Q: The target is an archaeal DUF2267 domain-containing protein, possibly just one domain of it: MVSYTEKQVAMVSAVSEVLRLRKTMGAMTPEEMMRDLTKFLRYTDKEELKVLMVAAASKALSLITKTPGLRDKEVMGMIVQEMPDMISDVEANLR

The starting nanobody, numbered sequentially along its chain, is: DVQLQASGGGSVQAGGSLRLSCVASQNISRFYFLGWYRQVPGSQRERVALILFDDIEYAGSVEGRFTISRDNAKNSIYLQMNNLKPEDSAVYYCRAVGVSSYWGQGTQVTVSS

The two are predicted to dock like this:
């Protein structure tokens, strides 16, 4: 069983890595960025955390792609605000 | 929203092969987590294969026999299942995780002795 705090920390860590990679994105292809994210995500074997980290990273990538002018604080703030819904979505049996 | 359509299930004798397909209604290049899961009645759904970014992972019980792959041009994920055993009988579901998480409706695989 993974605690809510563990879920939050994992998601924040994933978003932070996306934001770190953004600082180098002018020189990186999407494939190169995905390769770096994979290395980062290997730190956990827990299914729930891995899925949540992918969801959080995907959201951050979407935001910075659609709105390149968003600052790191704004991206993180938006994701933290959505975090309960994102966790619920990943954990729900949606069909 | 993204819809996932799983197909390719069926009945096969032990030692046989099946290829499962999962077609997405939208471009799958944005999904960094693509997996196949299986479930027998009364049990929890278990992951058998995963593409996580550049990495592929398998459950120990299927490693060497199953191969997951993707074809972005066809918006499809595949599971090649070789040397099937009766214990592989289950409903198989594909899953895609990106900004949101999606499941396919499942396809039944039945392996007889």
């Amino acid at each position: 069983m993974v605690s809510y705090t563990e879920k939050q920390v994992a998601m924040v860590s994933a978003v932070s890595e996306v934001l770190r990679l953004r600082k180098t994105m002018g020189a990186m292809t999407p494939e190169e960025m995905m390769r770096d994210l994979t290395k980062f995500l290997r730190y956990t074997d827990k299914e729930e955390l891995k899925v949540l980290m992918v969801a959080a990273a995907s959201k951050a990538l979407s935001l910075i792609t659609k709105t390149p002018g968003l600052r790191d604080k704004e991206v993180m703030g938006m994701i933290v605000q959505e975090m309960p819904d994102m966790i619920s979505d990943v954990e729900a049996n949606l069909r | 929203d993204v819809q996932l359509q799983a197909s390719g299930g069926g009945s096969v004798q032990a030692g046989g092969s099946l290829r499962l397909s999962c077609v997405a209604s939208q471009n799958i290049s944005r999904f960094y987590f693509l997996g196949w899961y299986r479930q027998v009645p009364g049990s929890q759904r278990e992951r058998v294969a995963l593409i996580l970014f550049d990495d592929i992972e398998y459950a120990g019980s299927v490693e060497g026999r199953f191969t997951i792959s993707r074809d972005n041009a066809k918006n499809s994920i595949y599971l090649q299942m070789n040397n099937l055993k009766p214990e592989d009988s289950a409903v198989y579901y594909c899953r895609a995780v990106g900004v949101s998480s999606y499941w396919g409706q499942g396809t039944q695989v039945t392996v007889s002795s």

A: All structures here are computed, so every effect on binding is a prediction rather than a measurement.

Q: In the binder's CDR2, Phe53 rests on target Met34, Leu37, Thr38 and Leu41. In CDR3, Ser100 grazes target Asp89, while Ser101 hydrogen-bonds to it through its backbone and touches target Val90. If I introduce Phe53 to Gly, Ser100 to Glu and Ser101 to Ala, does binding go down?

A: Yes, it is predicted to drop, and no reliable complex emerges. Glycine may leave a greasy patch uncovered, and glutamate may repel target Asp89, but the effects cannot be separated. The starting design remains the current lead.

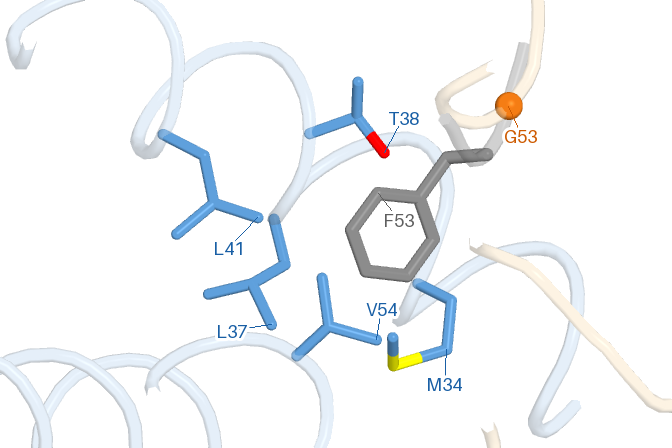
Phe53 to Gly near target Met34, Leu37, Thr38 and Leu41, with the old side chain gray, the new one orange and target residues blue. Dashes in these pictures mark polar contacts in a single prediction; a bond that most other predictions lack is treated as absent in the text.

Q: Leu52 in CDR2 lies against target Leu41. What would you expect Leu52 to Ile to do to binding?

A: Probably strengthen it, making this the current lead. Ile52 leans on target Lys50 instead, and its branched shape may suit that spot. The contacts don't explain the gain, though, since binder Arg47 and Arg95 both lose salt bridges to target Glu47.

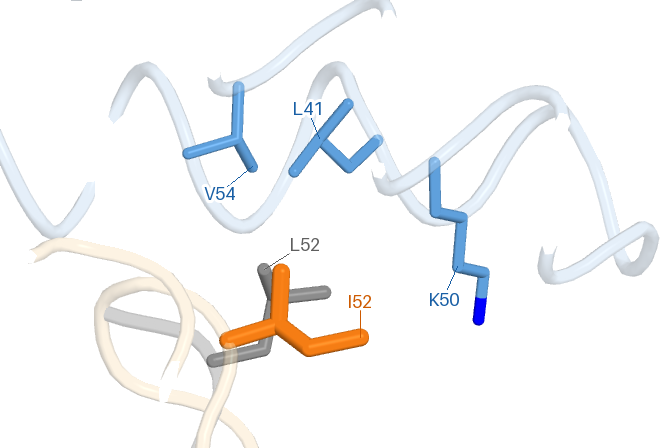
Leu52 to Ile near target Leu41, Lys50 and Val54.

Q: Tyr32 in CDR1 touches target Met34 and Leu61. What happens when the binder carries Tyr32 to Ile?

A: Binding probably deteriorates sharply, so Tyr32 stays. The binder has no dependable placement, perhaps because isoleucine lacks the reach and broad face of an aromatic ring.

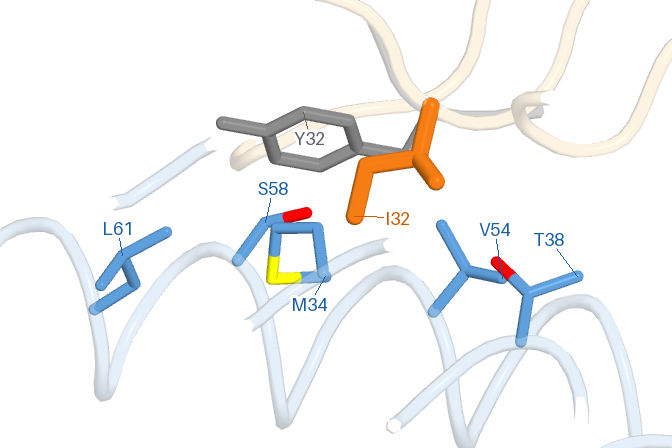
Tyr32 to Ile near target Met34, Ser58 and Leu61.

Q: Asp55 in CDR2 touches target Thr38 and forms a salt bridge with target Arg42. Compared with the current lead, does Asp55 to Glu improve binding?

A: No, predicted binding is on a par, and the current lead stands. Glutamate keeps both contacts, suggesting that this site accepts either length of acidic side chain.

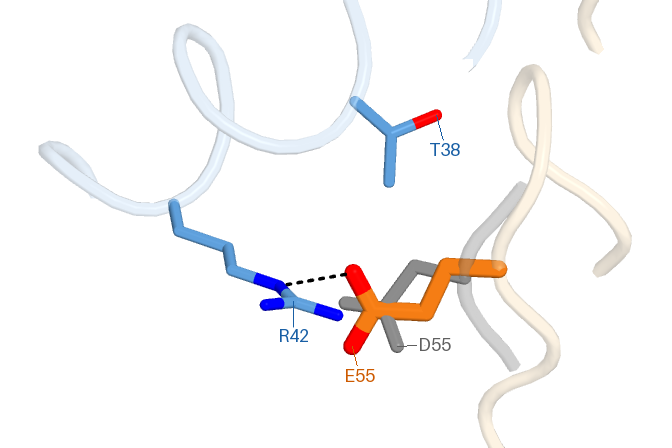
Asp55 to Glu near target Thr38 and Arg42.

Q: Binder Ile52 leans on target Lys50. If I introduce Ile52 to Asp, does binding go down?

A: Yes, it is predicted to plunge, and the model cannot settle on a pose. An acid beside a lysine sounds attractive, but this position probably needs nonpolar contact with the lysine's carbon chain and its neighbors. Ile52 stays.

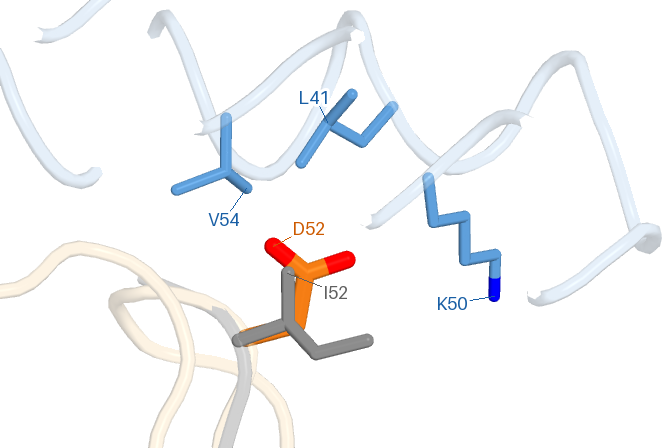
Ile52 to Asp, laid onto the earlier design's pose, near target Leu41, Lys50 and Val54.

Q: Binder Phe53 now covers target Met34, Leu37, Thr38, Leu41 and Val54. What would you expect from Phe53 to Asp?

A: Probably much weaker binding, so it is not kept. No trustworthy complex forms. Aspartate would give up water against a largely hydrophobic surface, likely with little in return.

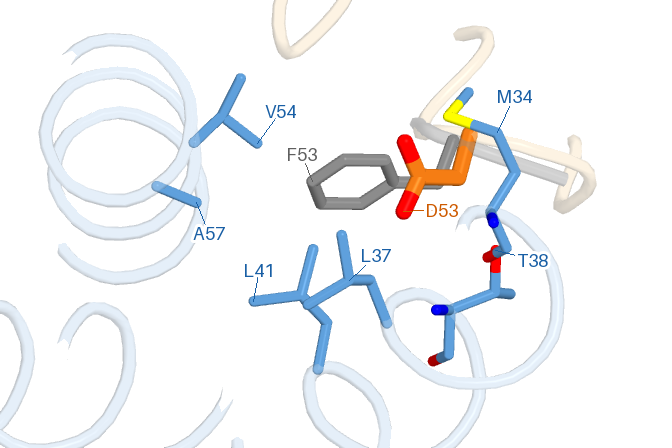
Phe53 to Asp, laid onto the earlier design's pose, near target Met34, Leu37, Thr38, Leu41 and Val54.

Q: Binder Tyr32 sits on target Met34 and Leu61, and Leu50 in CDR2 on target Glu47. What happens with Tyr32 to Trp plus Leu50 to Phe?

A: Binding probably deteriorates badly, and the current lead stands. Two larger side chains might crowd this version of the interface, but without a reliable pose neither can be blamed individually.

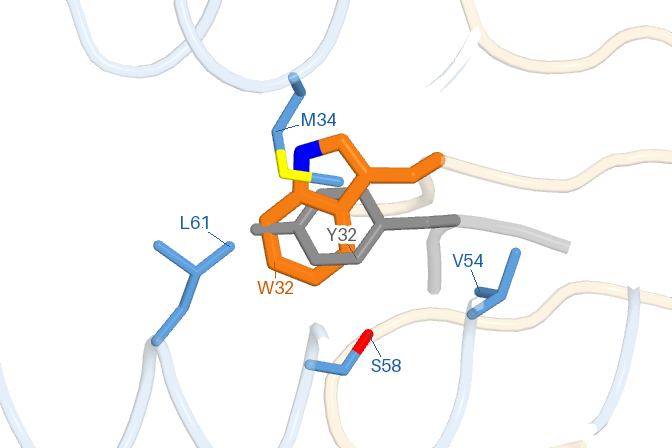
Tyr32 to Trp near target Met34, Val54, Ser58 and Leu61.

Q: Binder Asp55 contacts target Thr38 and Arg42, while Ser100 only brushes target Asp89. Does Asp55 to Glu with Ser100 to Arg improve on the current lead?

A: Yes, predicted binding improves, and both are carried forward. Glu55 keeps the old contacts, Arg100 forms a salt bridge with target Asp89, and binder Ile52 picks up target Leu41. Since Glu55 alone made no clear difference, the arginine's complementary charge is the likely source of the gain.

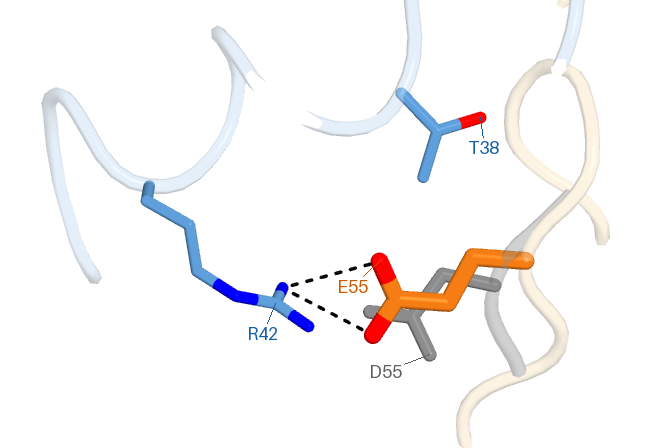
Asp55 to Glu near target Thr38 and Arg42.

Q: In CDR1, Tyr32 touches target Met34, Ser58 and Leu61, and Phe33 touches target Val51 and Val54. Binder Phe53 spans target Met34, Leu37, Thr38, Phe40, Leu41 and Val54. If I introduce Tyr32 to Trp, Phe33 to Leu and Phe53 to Val, does binding go down?

A: No, it is predicted to rise, and this becomes the current lead. Trp32 covers target Pro30, Glu31, Met34 and Ser58, Leu33 keeps both valines, and Val53 lies on target Met34, Arg35 and Thr38. Framework Arg45 also gains a hydrogen bond to the backbone of target Asn93. Shrinking two side chains may make room for the tryptophan, though the credit belongs to the trio.

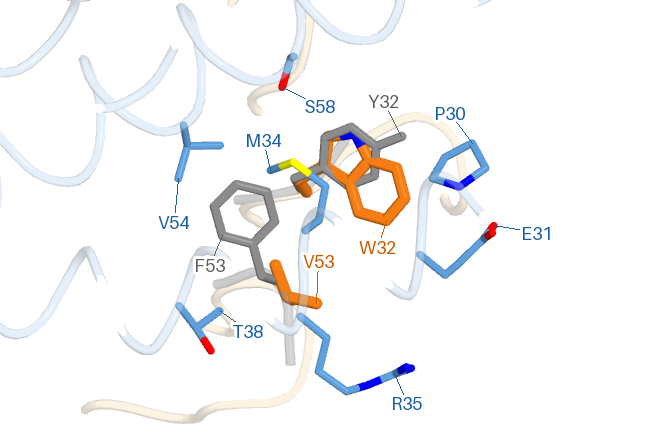
Phe53 to Val and Tyr32 to Trp near target Pro30, Glu31, Met34, Arg35, Thr38 and Ser58.

Q: Ser29 in CDR1 has no lasting contact with the target. What would you expect Ser29 to Asn to do?

A: Probably nothing, and it is not adopted. Asn29 also stays clear of the target. The bridge from binder Arg100 to target Asp89, missing in the current lead's model, reappears without evident benefit.

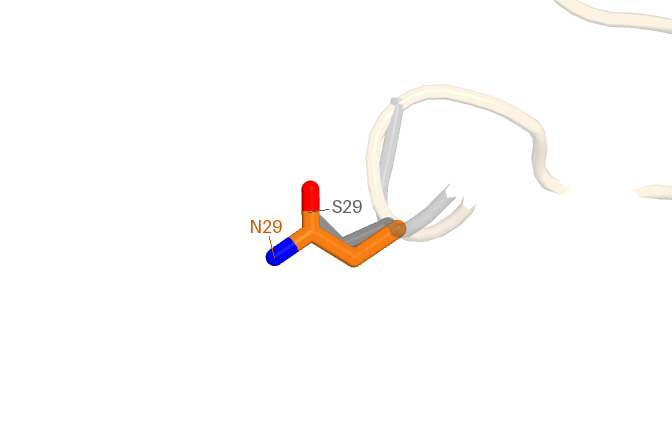
Ser29 to Asn, with no target residue close enough to be drawn.

Q: Binder Val53 touches target Met34, Arg35 and Thr38, and its neighbor Asp54 forms a salt bridge with that arginine. What happens with Val53 to Glu and Asp54 to Gln?

A: Binding probably deteriorates greatly, so neither is kept. Glu53 takes over the bridge but loses target Thr38, Gln54 hydrogen-bonds to target Arg35, and binder Arg45 lets go of target Asn93. Moving the charge onto a nonpolar contact position may cost more than the bridge repays.

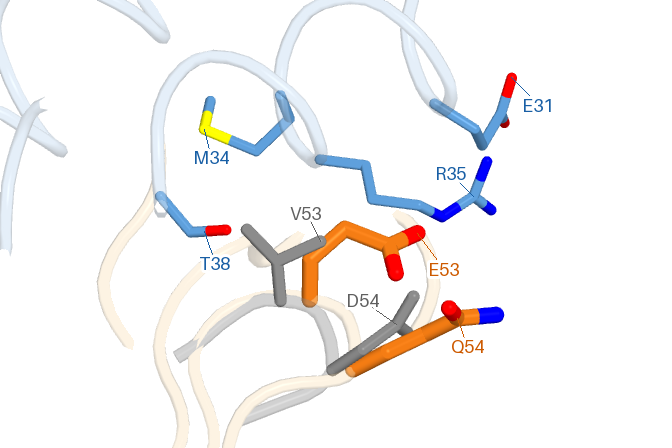
Val53 to Glu and Asp54 to Gln near target Glu31, Met34, Arg35 and Thr38.

Q: Binder Leu50 now grazes target Glu47. In CDR3, Arg95 hydrogen-bonds to the backbone of target Val90, and Ser101 uses its own backbone to bond to target Asp89. Is binding improved by Leu50 to Met, Arg95 to Asn and Ser101 to Thr?

A: No, predicted binding declines, and the current lead stands. Met50 just brushes target Val51, Asn95 makes no steady contact, and Thr101 touches target Asp89 and Val90 without the hydrogen bond. Binder Tyr37 also loses target Glu47. The lost bonds may outweigh a new one from binder Trp103, but no substitution is isolated.

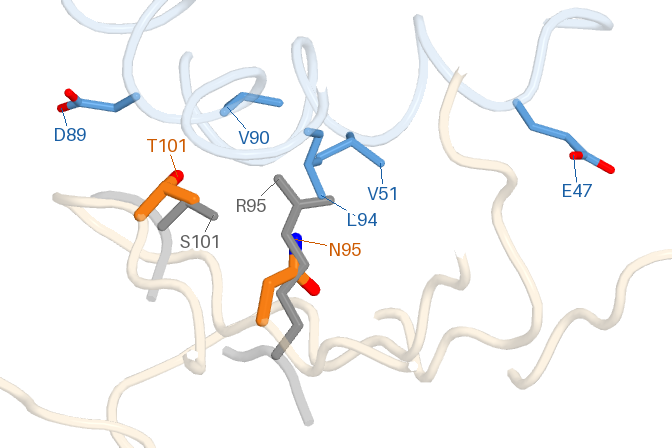
Ser101 to Thr and Arg95 to Asn near target Glu47, Val51, Asp89, Val90 and Leu94.

Q: Binder Leu33 sits on target Val51 and Val54, and Glu55 now only skims target Thr38. If I introduce Leu33 to Met and Glu55 to Gln, does binding go down?

A: Yes, it is predicted to fall steeply, so both are dropped. Met33 keeps the valines and Gln55 grazes target Thr38 and Arg42, so the contacts explain little. Methionine's flexibility or the loss of negative charge near that arginine could contribute.

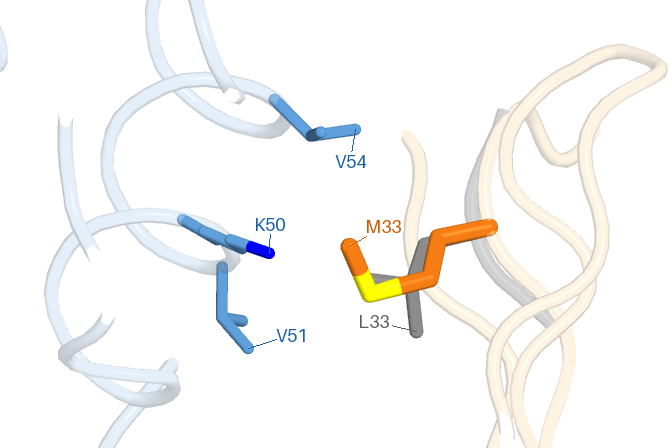
Leu33 to Met near target Lys50, Val51 and Val54.

Q: With binder Val53 on target Met34, Arg35 and Thr38, and Glu55 skimming target Thr38, what would you expect from Val53 to Gln plus Glu55 to Gln?

A: Probably far weaker binding, leaving the current lead in place. Gln53 keeps those contacts and adds a hydrogen bond to the backbone of target Glu31, Gln55 still skims target Thr38, and binder Val99 loses target Lys59. Both designs with Gln55 fare badly, which hints that the acid matters, although a polar residue at 53 could also be responsible.

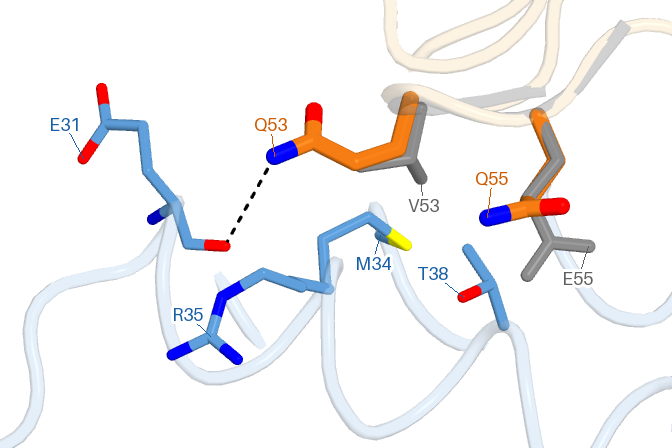
Val53 to Gln and Glu55 to Gln near target Glu31, Met34, Arg35 and Thr38.

Q: Binder Trp32 covers target Pro30, Glu31, Met34 and Ser58, while Gly98 in CDR3 lightly touches target Val54, Ala55 and Ser58. What happens with Trp32 to Asp and Gly98 to Asn?

A: Binding probably deteriorates severely, with no credible pose, and neither is kept. Aspartate removes a broad ring and may repel target Glu31, while asparagine may not fit where glycine approaches the helix.

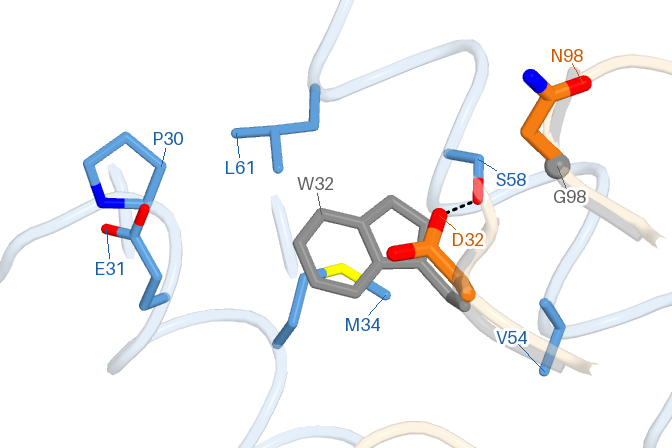
Trp32 to Asp and Gly98 to Asn near target Pro30, Glu31, Met34, Val54, Ser58 and Leu61.

Q: Binder Leu50 makes only glancing contact with target Glu47. Does Leu50 to Phe alone improve on the current lead?

A: Yes, predicted binding improves, and this becomes the current lead. Phe50 reaches target Val51, plausibly filling a hydrophobic gap. Binder Arg47 regains its bridge to target Glu47 as Tyr37 loses contact there, and binder Arg45 adds a backbone hydrogen bond with target Leu94. Phe50 and Trp32 fared badly together earlier, so the smaller Leu33 and Val53 may be what accommodates them.

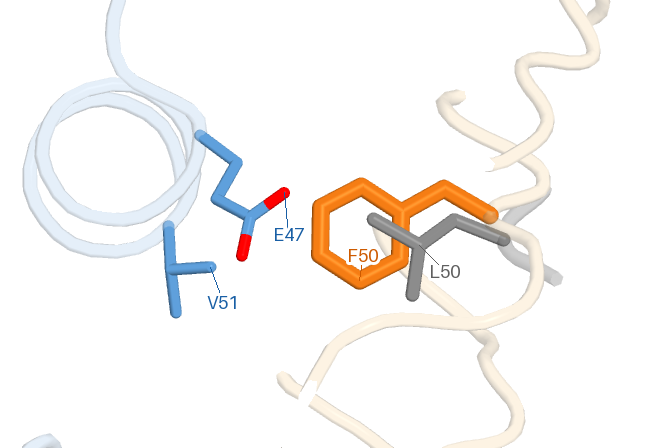
Leu50 to Phe near target Glu47 and Val51.

Q: Binder Phe50 rests on target Val51. If I introduce Phe50 to Tyr, does binding go down?

A: No, it is predicted to hold steady, and Phe50 stays. Tyr50 lies against target Glu47 instead, while binder Ile52 gains target Val54 and binder Glu57 loses its packing against target Lys50. Either ring seems acceptable, with no clear benefit from the hydroxyl.

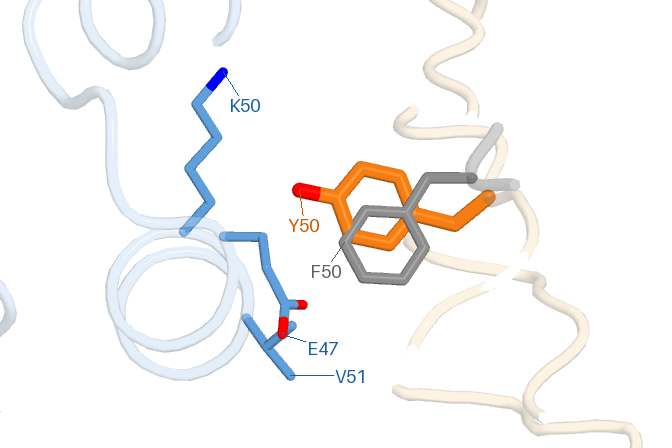
Phe50 to Tyr near target Glu47, Lys50 and Val51.

Q: Which design is best overall?

A: The one combining Trp32, Leu33, Phe50, Ile52, Val53, Glu55 and Arg100. It has a confidently modeled interface and is predicted to bind far better than the start.

Its sequence is: DVQLQASGGGSVQAGGSLRLSCVASQNISRFWLLGWYRQVPGSQRERVAFIIVDEIEYAGSVEGRFTISRDNAKNSIYLQMNNLKPEDSAVYYCRAVGVRSYWGQGTQVTVSS

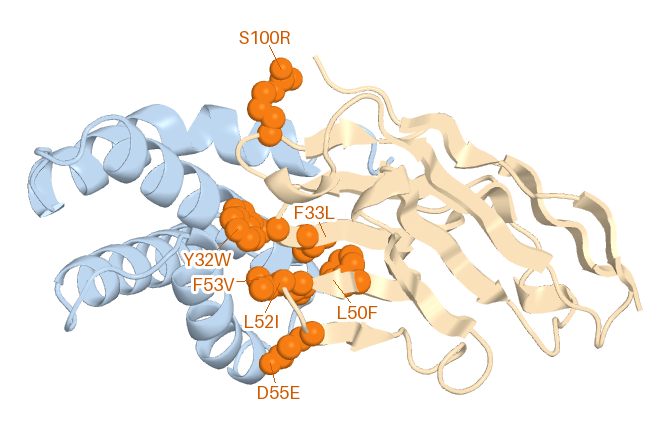
The whole final complex, with the target pale blue, the binder pale orange and side chains that differ from the start as orange spheres.

Q: What does this target want from a binder?

A: The predictions favor nonpolar cover for its helices. That means an aromatic residue at binder position 32 over target Met34, Ser58 and Leu61, and another at 50 near target Val51. Hydrophobic residues suit 33, 52 and 53, while binder Val97 and Val99 cover target Val51, Ala55, Ser58 and Lys59. Sizes seem interdependent, since Trp32 and Phe50 are favored together only alongside Leu33 and Val53.

Around that core, the models favor matched charges. Binder Asp54, Glu55 and Glu57 face target Arg35, Arg42 and Lys50, while binder Arg47 and Arg100 face target Glu47 and Asp89. Binder Arg45, Arg95, Ser101 and Trp103 add hydrogen bonds along the target's C-terminal stretch, from Asp89 to Leu94.

The predictions argue against acids at 52 or 53 and against losing the ring at 32. More tentatively, because these came in combinations, they disfavor glycine or glutamine at 53, neutralizing 54 or 55, shortening Arg95 and enlarging Gly98. An added salt bridge or hydrogen bond does not by itself mean better predicted binding.